Engineer: The target is a predicted hydrolase of the alpha/beta hydrolase superfamily, from Idiomarinaceae: MAIFVFAHGAGAGPESEFMQAISANLEQKGHKVHRFAFPYWQIIEQSGKKRPPDKQNVLDAAFIDEVAKVRKGSEDIPLVVMGKSMGARVAFRCADSVNAVAAIGLGFPFHPPGKQEKHRLAELENSRKRNFVVHGTSDPFGKPEWLAEQTLPKNLKMHWVEGGNHDLSRPKRSGLTNTESWQLVSREIDAFVTKLIK

The starting design is an 80-residue minibinder: MSAEDAKREIRDLKRRVRRDMRQGGASSASIEMLRILEDFEEELEEAEDSAEDIMDALFEAFADDEELFKLFEKLERLFR

The predicted pose of the binder on its target:
């Protein structure tokens, strides 16, 4: 049993279908999942108007504050920091400072699409924890062929979702719905965490 | 959001960048932003359709460069 603090991506909040499905699947496995809205997203919810995401230091501060709230009264339970895309970077940047046992990225944005020179591979080293990334083979934020040519930290485990896109959705020809694909992703997350904290 | 909505967002942002350049002159940030937006627009015609994915792509393209991110914030109508 672990507590997950689960950060959303830039274009969708904590109540997206993806985040709800992953959270429900992990809770069904006996974990506790805490989702939250970053400050810019809270304003979107209040106003109904578009806003650009917060600056990265504001995102990190908000994440750390949410961990502190969850930690009160539960310091004995292993903490896992997790995020989707933008939120994965936040989780990796904050993992050490919040003393997580692991950092997990769901669709880690290794580089902007088509802009491999703007990669943030060095950011993977910000977490000295056991790190896990679940990534689609069709994800334009980092293709397997490009990643195979890079040096990745030894503390990073990759799980590839064949045919998966940035949301870890698979093509219709795969025979899997989004719900089925995300259930399989959640099983990989649970397996990783359970092995780590046993 | 549909693929057409995502393309409209990119075209709107391109128009805002060009207007800003006409009023205040071209900067290296504005030139780079236009190039990135043109690349994303071309990619959307081929495959990628989600508004969620487009905001992820825009954020990741601009977030690590202070001047690009400042320009991005400036050009969004929801900032004051």
């Amino acid at each position: 049993m672990a507590i997950f603090v689960f950060a959303h991506g830039a274009g969708a909040g904590p109540e997206s279908e993806f985040m709800q499905a992953i959270s429900a699947n992990l809770e069904q496995k006996g974990h506790k999942v805490h989702r939250f809205a970053f400050p810019y997203w809270q304003i979107i919810e209040q106003s109904g108007k578009k806003r650009p995401p917060d600056k990265q230091n504001v995102l990190d501060a908000a994440f750390i504050d949410e961990v502190a709230k969850v930690r009160k009264g539960s310091e004995d339970i292993p903490l896992v920091v997790m995020g989707k895309s933008m939120g994965a970077r936040v989780a990796f940047r904050c993992a050490d400072s919040v003393n997580a046992v692991a950092a997990i990225g769901l669709g880690f944005p290794f580089h902007p699409p088509g802009k491999q020179e703007k990669h943030r591979l060095a950011e993977l080293e910000n977490s000295r924890k056991r790190n896990f990334v679940v990534h689609g083979t069709s994800d334009p934020f980092g293709k397997p062929e490009w990643l195979a040519e890079q040096t990745l930290p030894k503390n990073l485990k990759m799980h590839w979702v064949e045919g998966g896109n940035h949301d870890l959705s698979r093509p219709k020809r795969s025979g899997l719905t989004n719900t089925e694909s995300w259930q399989l992703v959640s099983r990989e997350i649970d397996a990783f965490v359970t092995k780590l904290i046993k | 959001m549909s693929a057409e909505d995502a393309k409209r967002e990119i075209r709107d942002l391109k128009r805002r960048v060009r207007r800003d350049m006409r009023q205040g002159g071209a900067s290296s940030a504005s030139i780079e932003m236009l190039r990135i937006l043109e690349d994303f627009e071309e990619e959307l015609e081929e495959a990628e359709d989600s508004a969620e994915d487009i905001m992820d792509a825009l954020f990741e393209a601009f977030a690590d460069d202070e001047e690009l991110f400042k320009l991005f914030e400036k050009l969004e109508r929801l900032f004051r």

What does the site look like?

Analyst: It is mostly loops, with prolines, an exposed F141 and several lysines and arginines. The binder lays its third helix across them, placing F59 by target P53 and M86, and E60 and D64 by target R89 and R120. Its fourth helix runs along target P52 to K55. All structures and binding outcomes here are computed, not measured.

Engineer: The first trial is E60M/A63G/E66D. What happens?

Analyst: The modelled interface deteriorates sharply, and the binder has no reliable placement. Methionine cannot replace E60's salt bridges to target R89 and R120, and glycine removes the methyl group that rests on target Q56. Either could matter, while binder E66 has no stable contact to lose.

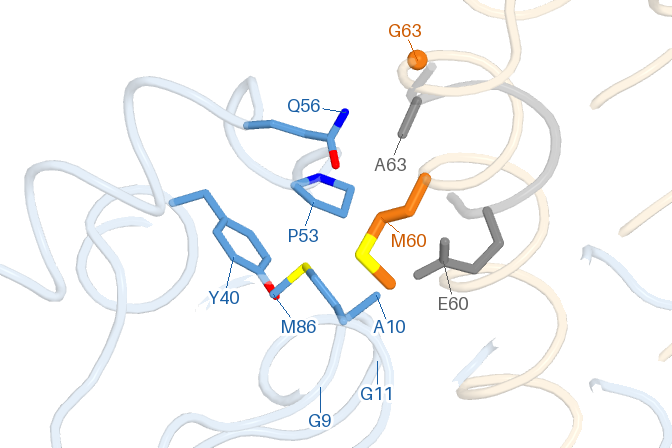
E60M and A63G near target P53, Q56 and M86, with old side chains gray, new ones orange and target residues blue. These views use one predicted model apiece and draw its polar contacts as dashes; the discussion ignores those that don't recur across predictions.

Engineer: What about E43R/F79Y?

Analyst: Predicted affinity decreases greatly, and the binder docks differently. Neither original residue has a lasting contact, and Y79 gains none. The new R43 in the second helix reaches target P52 but brings positive charge close to target R51, so repulsion may contribute.

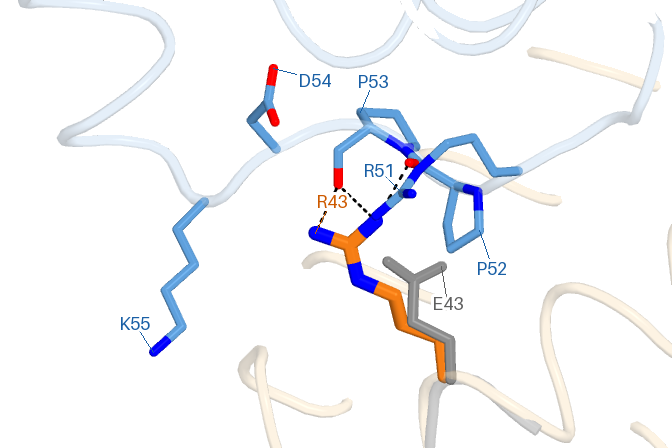
E43R beside target R51 and P52.

Engineer: And F40Y/S50L/F62I?

Analyst: This is a much poorer predicted binder, with no trustworthy docking. In the starting design, F40 only grazes target P113, S50 grazes target D167, and F62 makes no consistent contact. Such sparse contacts don't explain the loss.

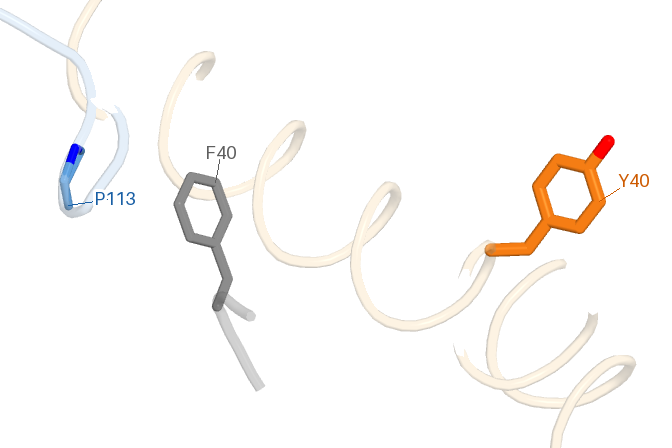
F40Y next to target P113.

Engineer: How does D53W/L78D fare?

Analyst: The modelled interface improves, and this becomes the current lead. Binder D53, in the third helix, sits near the like-charged target D167. Tryptophan removes that charge and spreads its broad ring against target P113, P140, F141 and H166, although binder M55 loses target A10. Position 78 makes no stable contact either way, so W53 is the likelier cause, though it isn't tested alone.

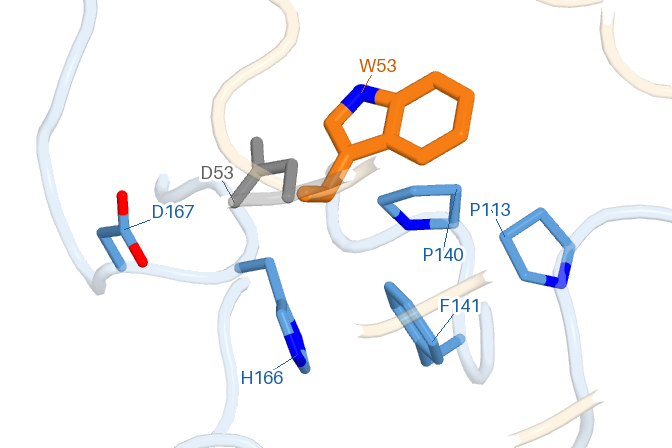
D53W among target P113, P140, F141, H166 and D167.

Engineer: Next is F40T/F69H.

Analyst: That pair is computed to be strongly unfavorable. In the current lead, F40 rests against target P113, which threonine no longer reaches. F69, in the fourth helix, lies along target D54 and K55, whereas histidine merely brushes P53. Binder F72 also loses target P53. Giving up both phenyl rings probably costs useful nonpolar contact.

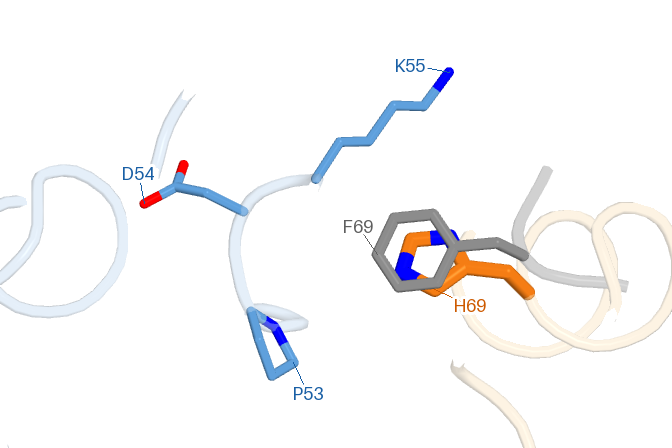
F69H by target P53, D54 and K55.

Engineer: What does F69H/D78E do?

Analyst: Predicted affinity decreases. H69 keeps target K55 but loses D54, and binder F72 again leaves target P53. Position 78 stays out of contact and keeps its charge, which points to the smaller, more polar ring at 69 as the likely cost.

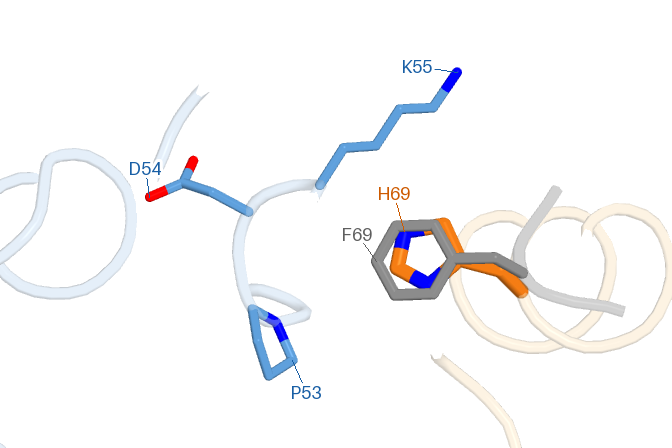
F69H alongside target P53, D54 and K55.

Engineer: Then S50L/E66D/K70D?

Analyst: The combination is predicted to be beneficial and becomes the current lead, keeping D53W/L78D. None of the replaced residues has a stable contact. Now L50 gives target P113 a nonpolar partner, and D70 reverses a charge to form a salt bridge with target K55, while D66 stays uninvolved. Binder W53 adds contact with target N165 and a hydrogen bond to D167, though binder D56 loses target K84 and H166. The credit can't be divided, but S50L and E66D are evidently acceptable in this company.

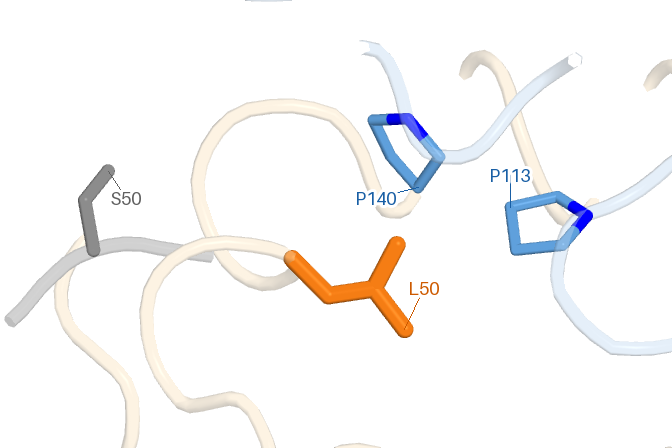
S50L near target P113 and P140.

Engineer: What comes of F40Y/E60M/F69H?

Analyst: It is a far poorer predicted binder, without a dependable placement. Besides its salt bridges, binder E60 nestles against target P109, P112 and F141. Methionine has the length for that but lacks the charge to pair with the arginines. The rings facing target P113 and K55 change too, so E60M is only one suspect.

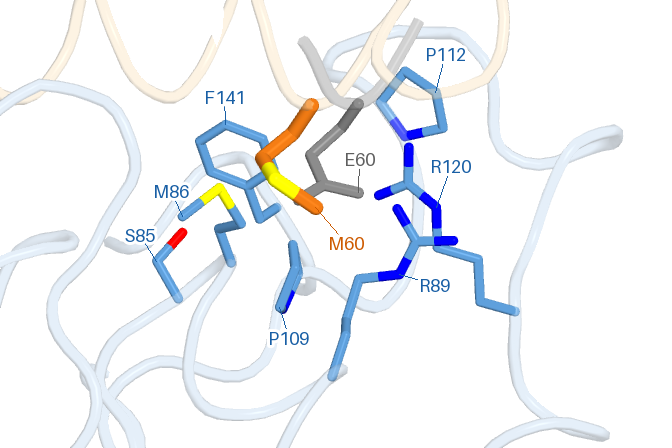
E60M among target R89, P109, P112, R120 and F141.

Engineer: And E9Y/F62I?

Analyst: The modelled interface deteriorates greatly as the binder shifts. In the first helix, Y9 still touches target K50 but cannot keep E9's salt bridge. I62 gains target P52, yet binder E32 and D39 lose their salt bridges to target K118 and K115. The new contacts apparently don't make up for those charge pairs.

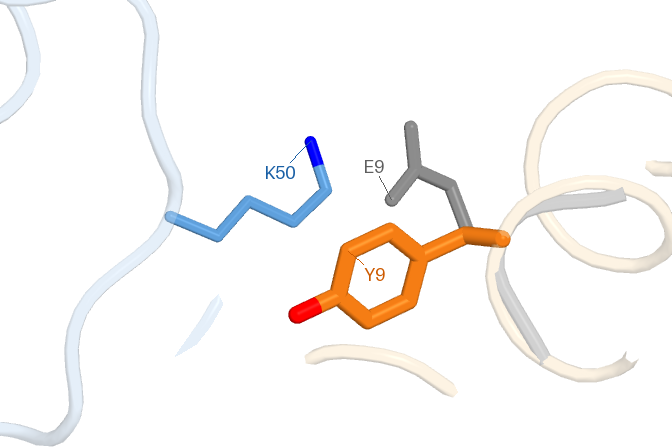
E9Y beside target K50.

Engineer: How about D56N/F69H?

Analyst: These substitutions are predicted to be highly deleterious. Binder D56 hydrogen-bonds to the backbone of target G11. Asparagine stays against target F141 but loses that bond, perhaps because a charged carboxylate is the better acceptor. H69 trades target D54 for a hydrogen bond to the P53 backbone, and binder F40 and M55 lose target P113 and G11.

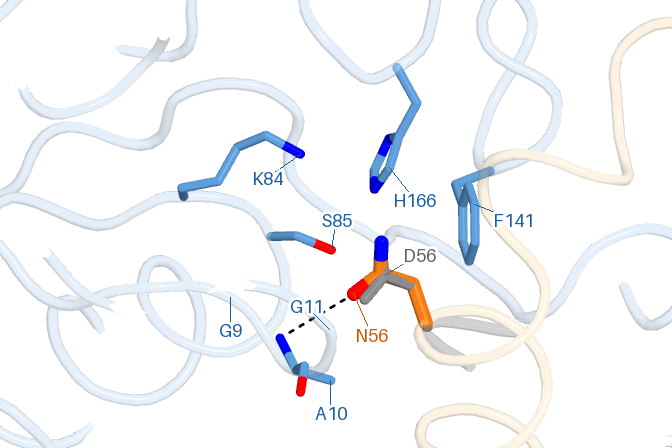
D56N near target G11, K84, F141 and H166.

Engineer: What is the result for F59A/F69N/F79Y?

Analyst: Predicted affinity decreases steeply, and no convincing complex emerges. Binder F59 fills a nonpolar patch formed by target A10, P53, L59 and M86, which alanine is probably too small to cover. N69 gives up the ring along target D54 and K55, and Y79 adds a hydroxyl to the ring touching target K50. Their separate effects are unknown.

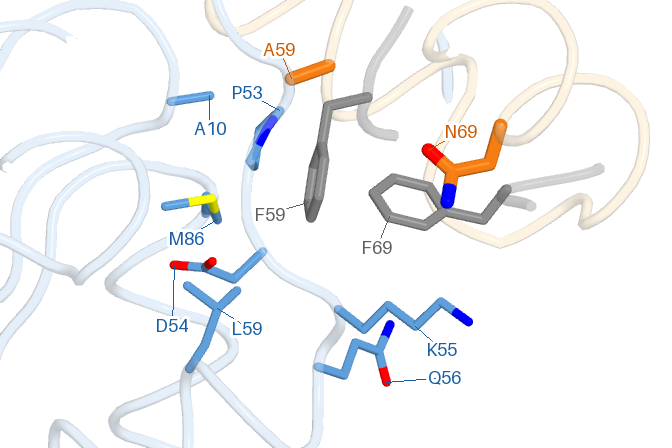
F59A and F69N with target A10, P53, D54, K55, L59 and M86.

Engineer: And E45R/F59M/F69H?

Analyst: The set is computed to be very unfavorable, and the binder moves. M59 keeps target A10 and P53 but misses L59 and M86, suggesting that this patch needs a ring's shape as well as hydrophobicity. H69 meets target P52, P53 and K55, while position 45 remains out of contact. Binder L50 and W53 also lose target P113 and F141.

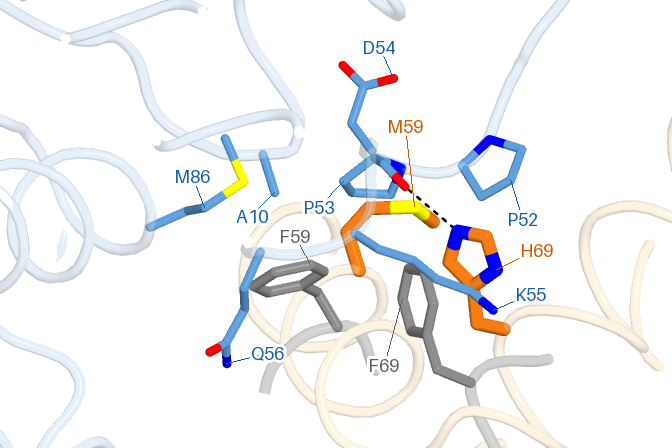
F59M and F69H near target A10, P52, P53, K55 and M86.

Engineer: What happens with W53D/F69H?

Analyst: The modelled interface deteriorates substantially. The restored aspartate still touches target F141 and H166, but it loses P140, N165 and the hydrogen bond to D167, whose negative charge it faces again. Binder D56 regains target K84 without rescuing the result. This fits a useful role for W53, although H69 again loses target D54 and may share the cost.

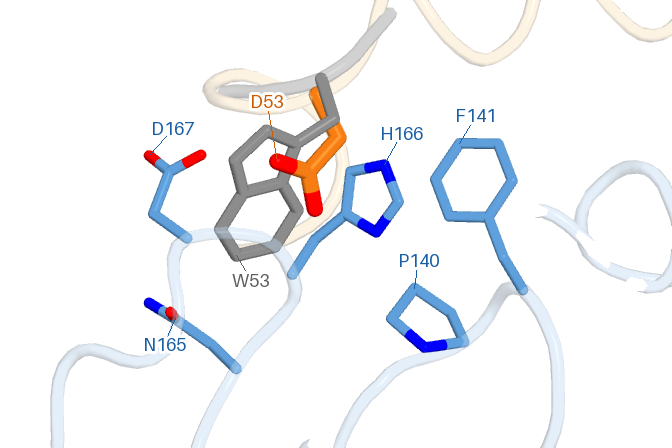
W53D among target P140, F141, N165, H166 and D167.

Engineer: Next, A63G/F69H.

Analyst: That makes a much poorer predicted binder. A63 sits against target Q56 and hydrogen-bonds to it through the backbone. Glycine loses both interactions and may loosen the end of the third helix. H69 again swaps target D54 for the P53 backbone, and binder A61 and F79 lose target P112 and K50.

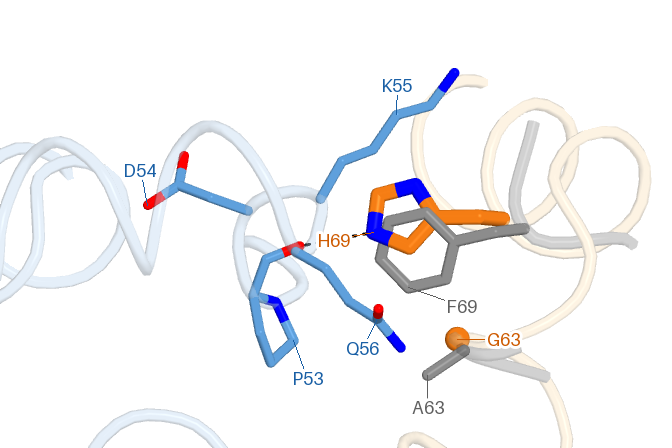
A63G and F69H by target P53, D54, K55 and Q56.

Engineer: How does E32K/A57D/R80V do?

Analyst: Predicted affinity decreases greatly, with a shift in the binder's position. K32 forfeits the salt bridge to target K118. D57 gains one to target R120 and touches P112, but loses alanine's contact with P113, as do binder F40 and L50. A carboxylate may fit poorly in this nonpolar spot despite finding a partner. V80 gives up only a faint contact with target K49.

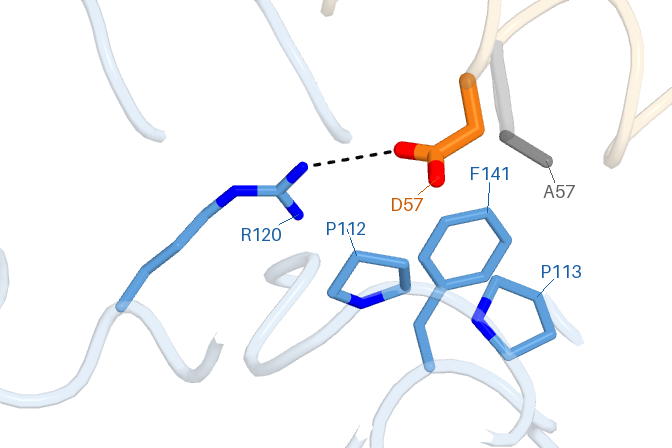
A57D among target P112, P113, R120 and F141.

Engineer: What about W53F/A61P/F79N?

Analyst: The change is predicted to be severely deleterious, leaving the docking uncertain. Phenylalanine is smaller than tryptophan and has no ring NH to offer target D167. Proline could distort the third helix where A61 meets target P112, and N79 removes the ring beside target K50. Any of these could contribute.

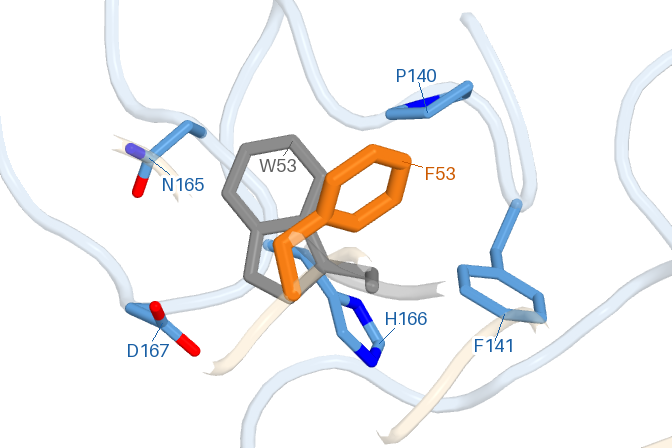
W53F near target P140, F141, N165, H166 and D167.

Engineer: And A57P/E60H/E73D?

Analyst: The modelled interface deteriorates badly, and the binder finds no credible placement. Proline may kink the helix where A57 meets target P113 and F141. Histidine lacks E60's negative charge for target R89 and R120, and D73 shortens a side chain that touches target K55. The effects can't be separated.

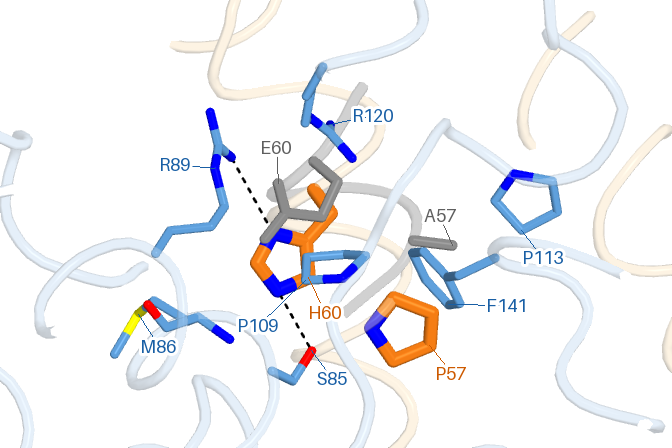
A57P and E60H among target R89, P113, R120 and F141.

Engineer: Which design comes out best overall?

Analyst: The one carrying S50L/D53W/E66D/K70D/L78D. It is a much better predicted binder than the start, and its interface is modelled with confidence: MSAEDAKREIRDLKRRVRRDMRQGGASSASIEMLRILEDFEEELEEAEDLAEWIMDALFEAFADDDELFDLFEKLERDFR

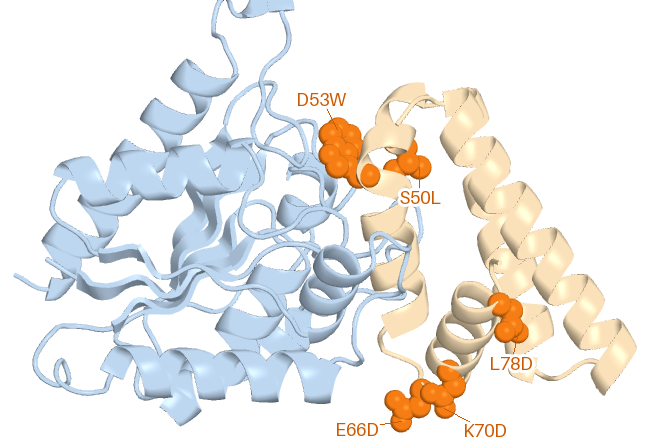
The whole final complex, with the target pale blue, the binder pale orange and side chains that differ from the start as orange spheres.

Engineer: So what does this target want from a binder?

Analyst: The predictions favor an acidic binder whose third helix carries well-fitted nonpolar side chains, though every trial combines substitutions, so individual roles are inferred. On that helix they favor tryptophan at 53 for the target's P140, F141 and N165 to D167, phenylalanine at 59 for the patch around target P53 and M86, and leucine at 50 for target P113. Alanines suit the close contacts at 57, 61 and 63. On the neighboring helices, phenylalanines at 40 and 69 cover target P113 and the D54 and K55 stretch.

Carboxylates supply the polar contacts: binder D56 to the target G11 backbone, E60 and D64 to target R89 and R120, and E9, E32, D39 and D70 to the surrounding lysines.

The predictions argue against removing those charges, shrinking the aromatic rings, or putting proline or glycine in the third helix. They also disfavor an acid at 53 beside target D167, an acid at 57 against target P113 and F141, and an added arginine near target R51.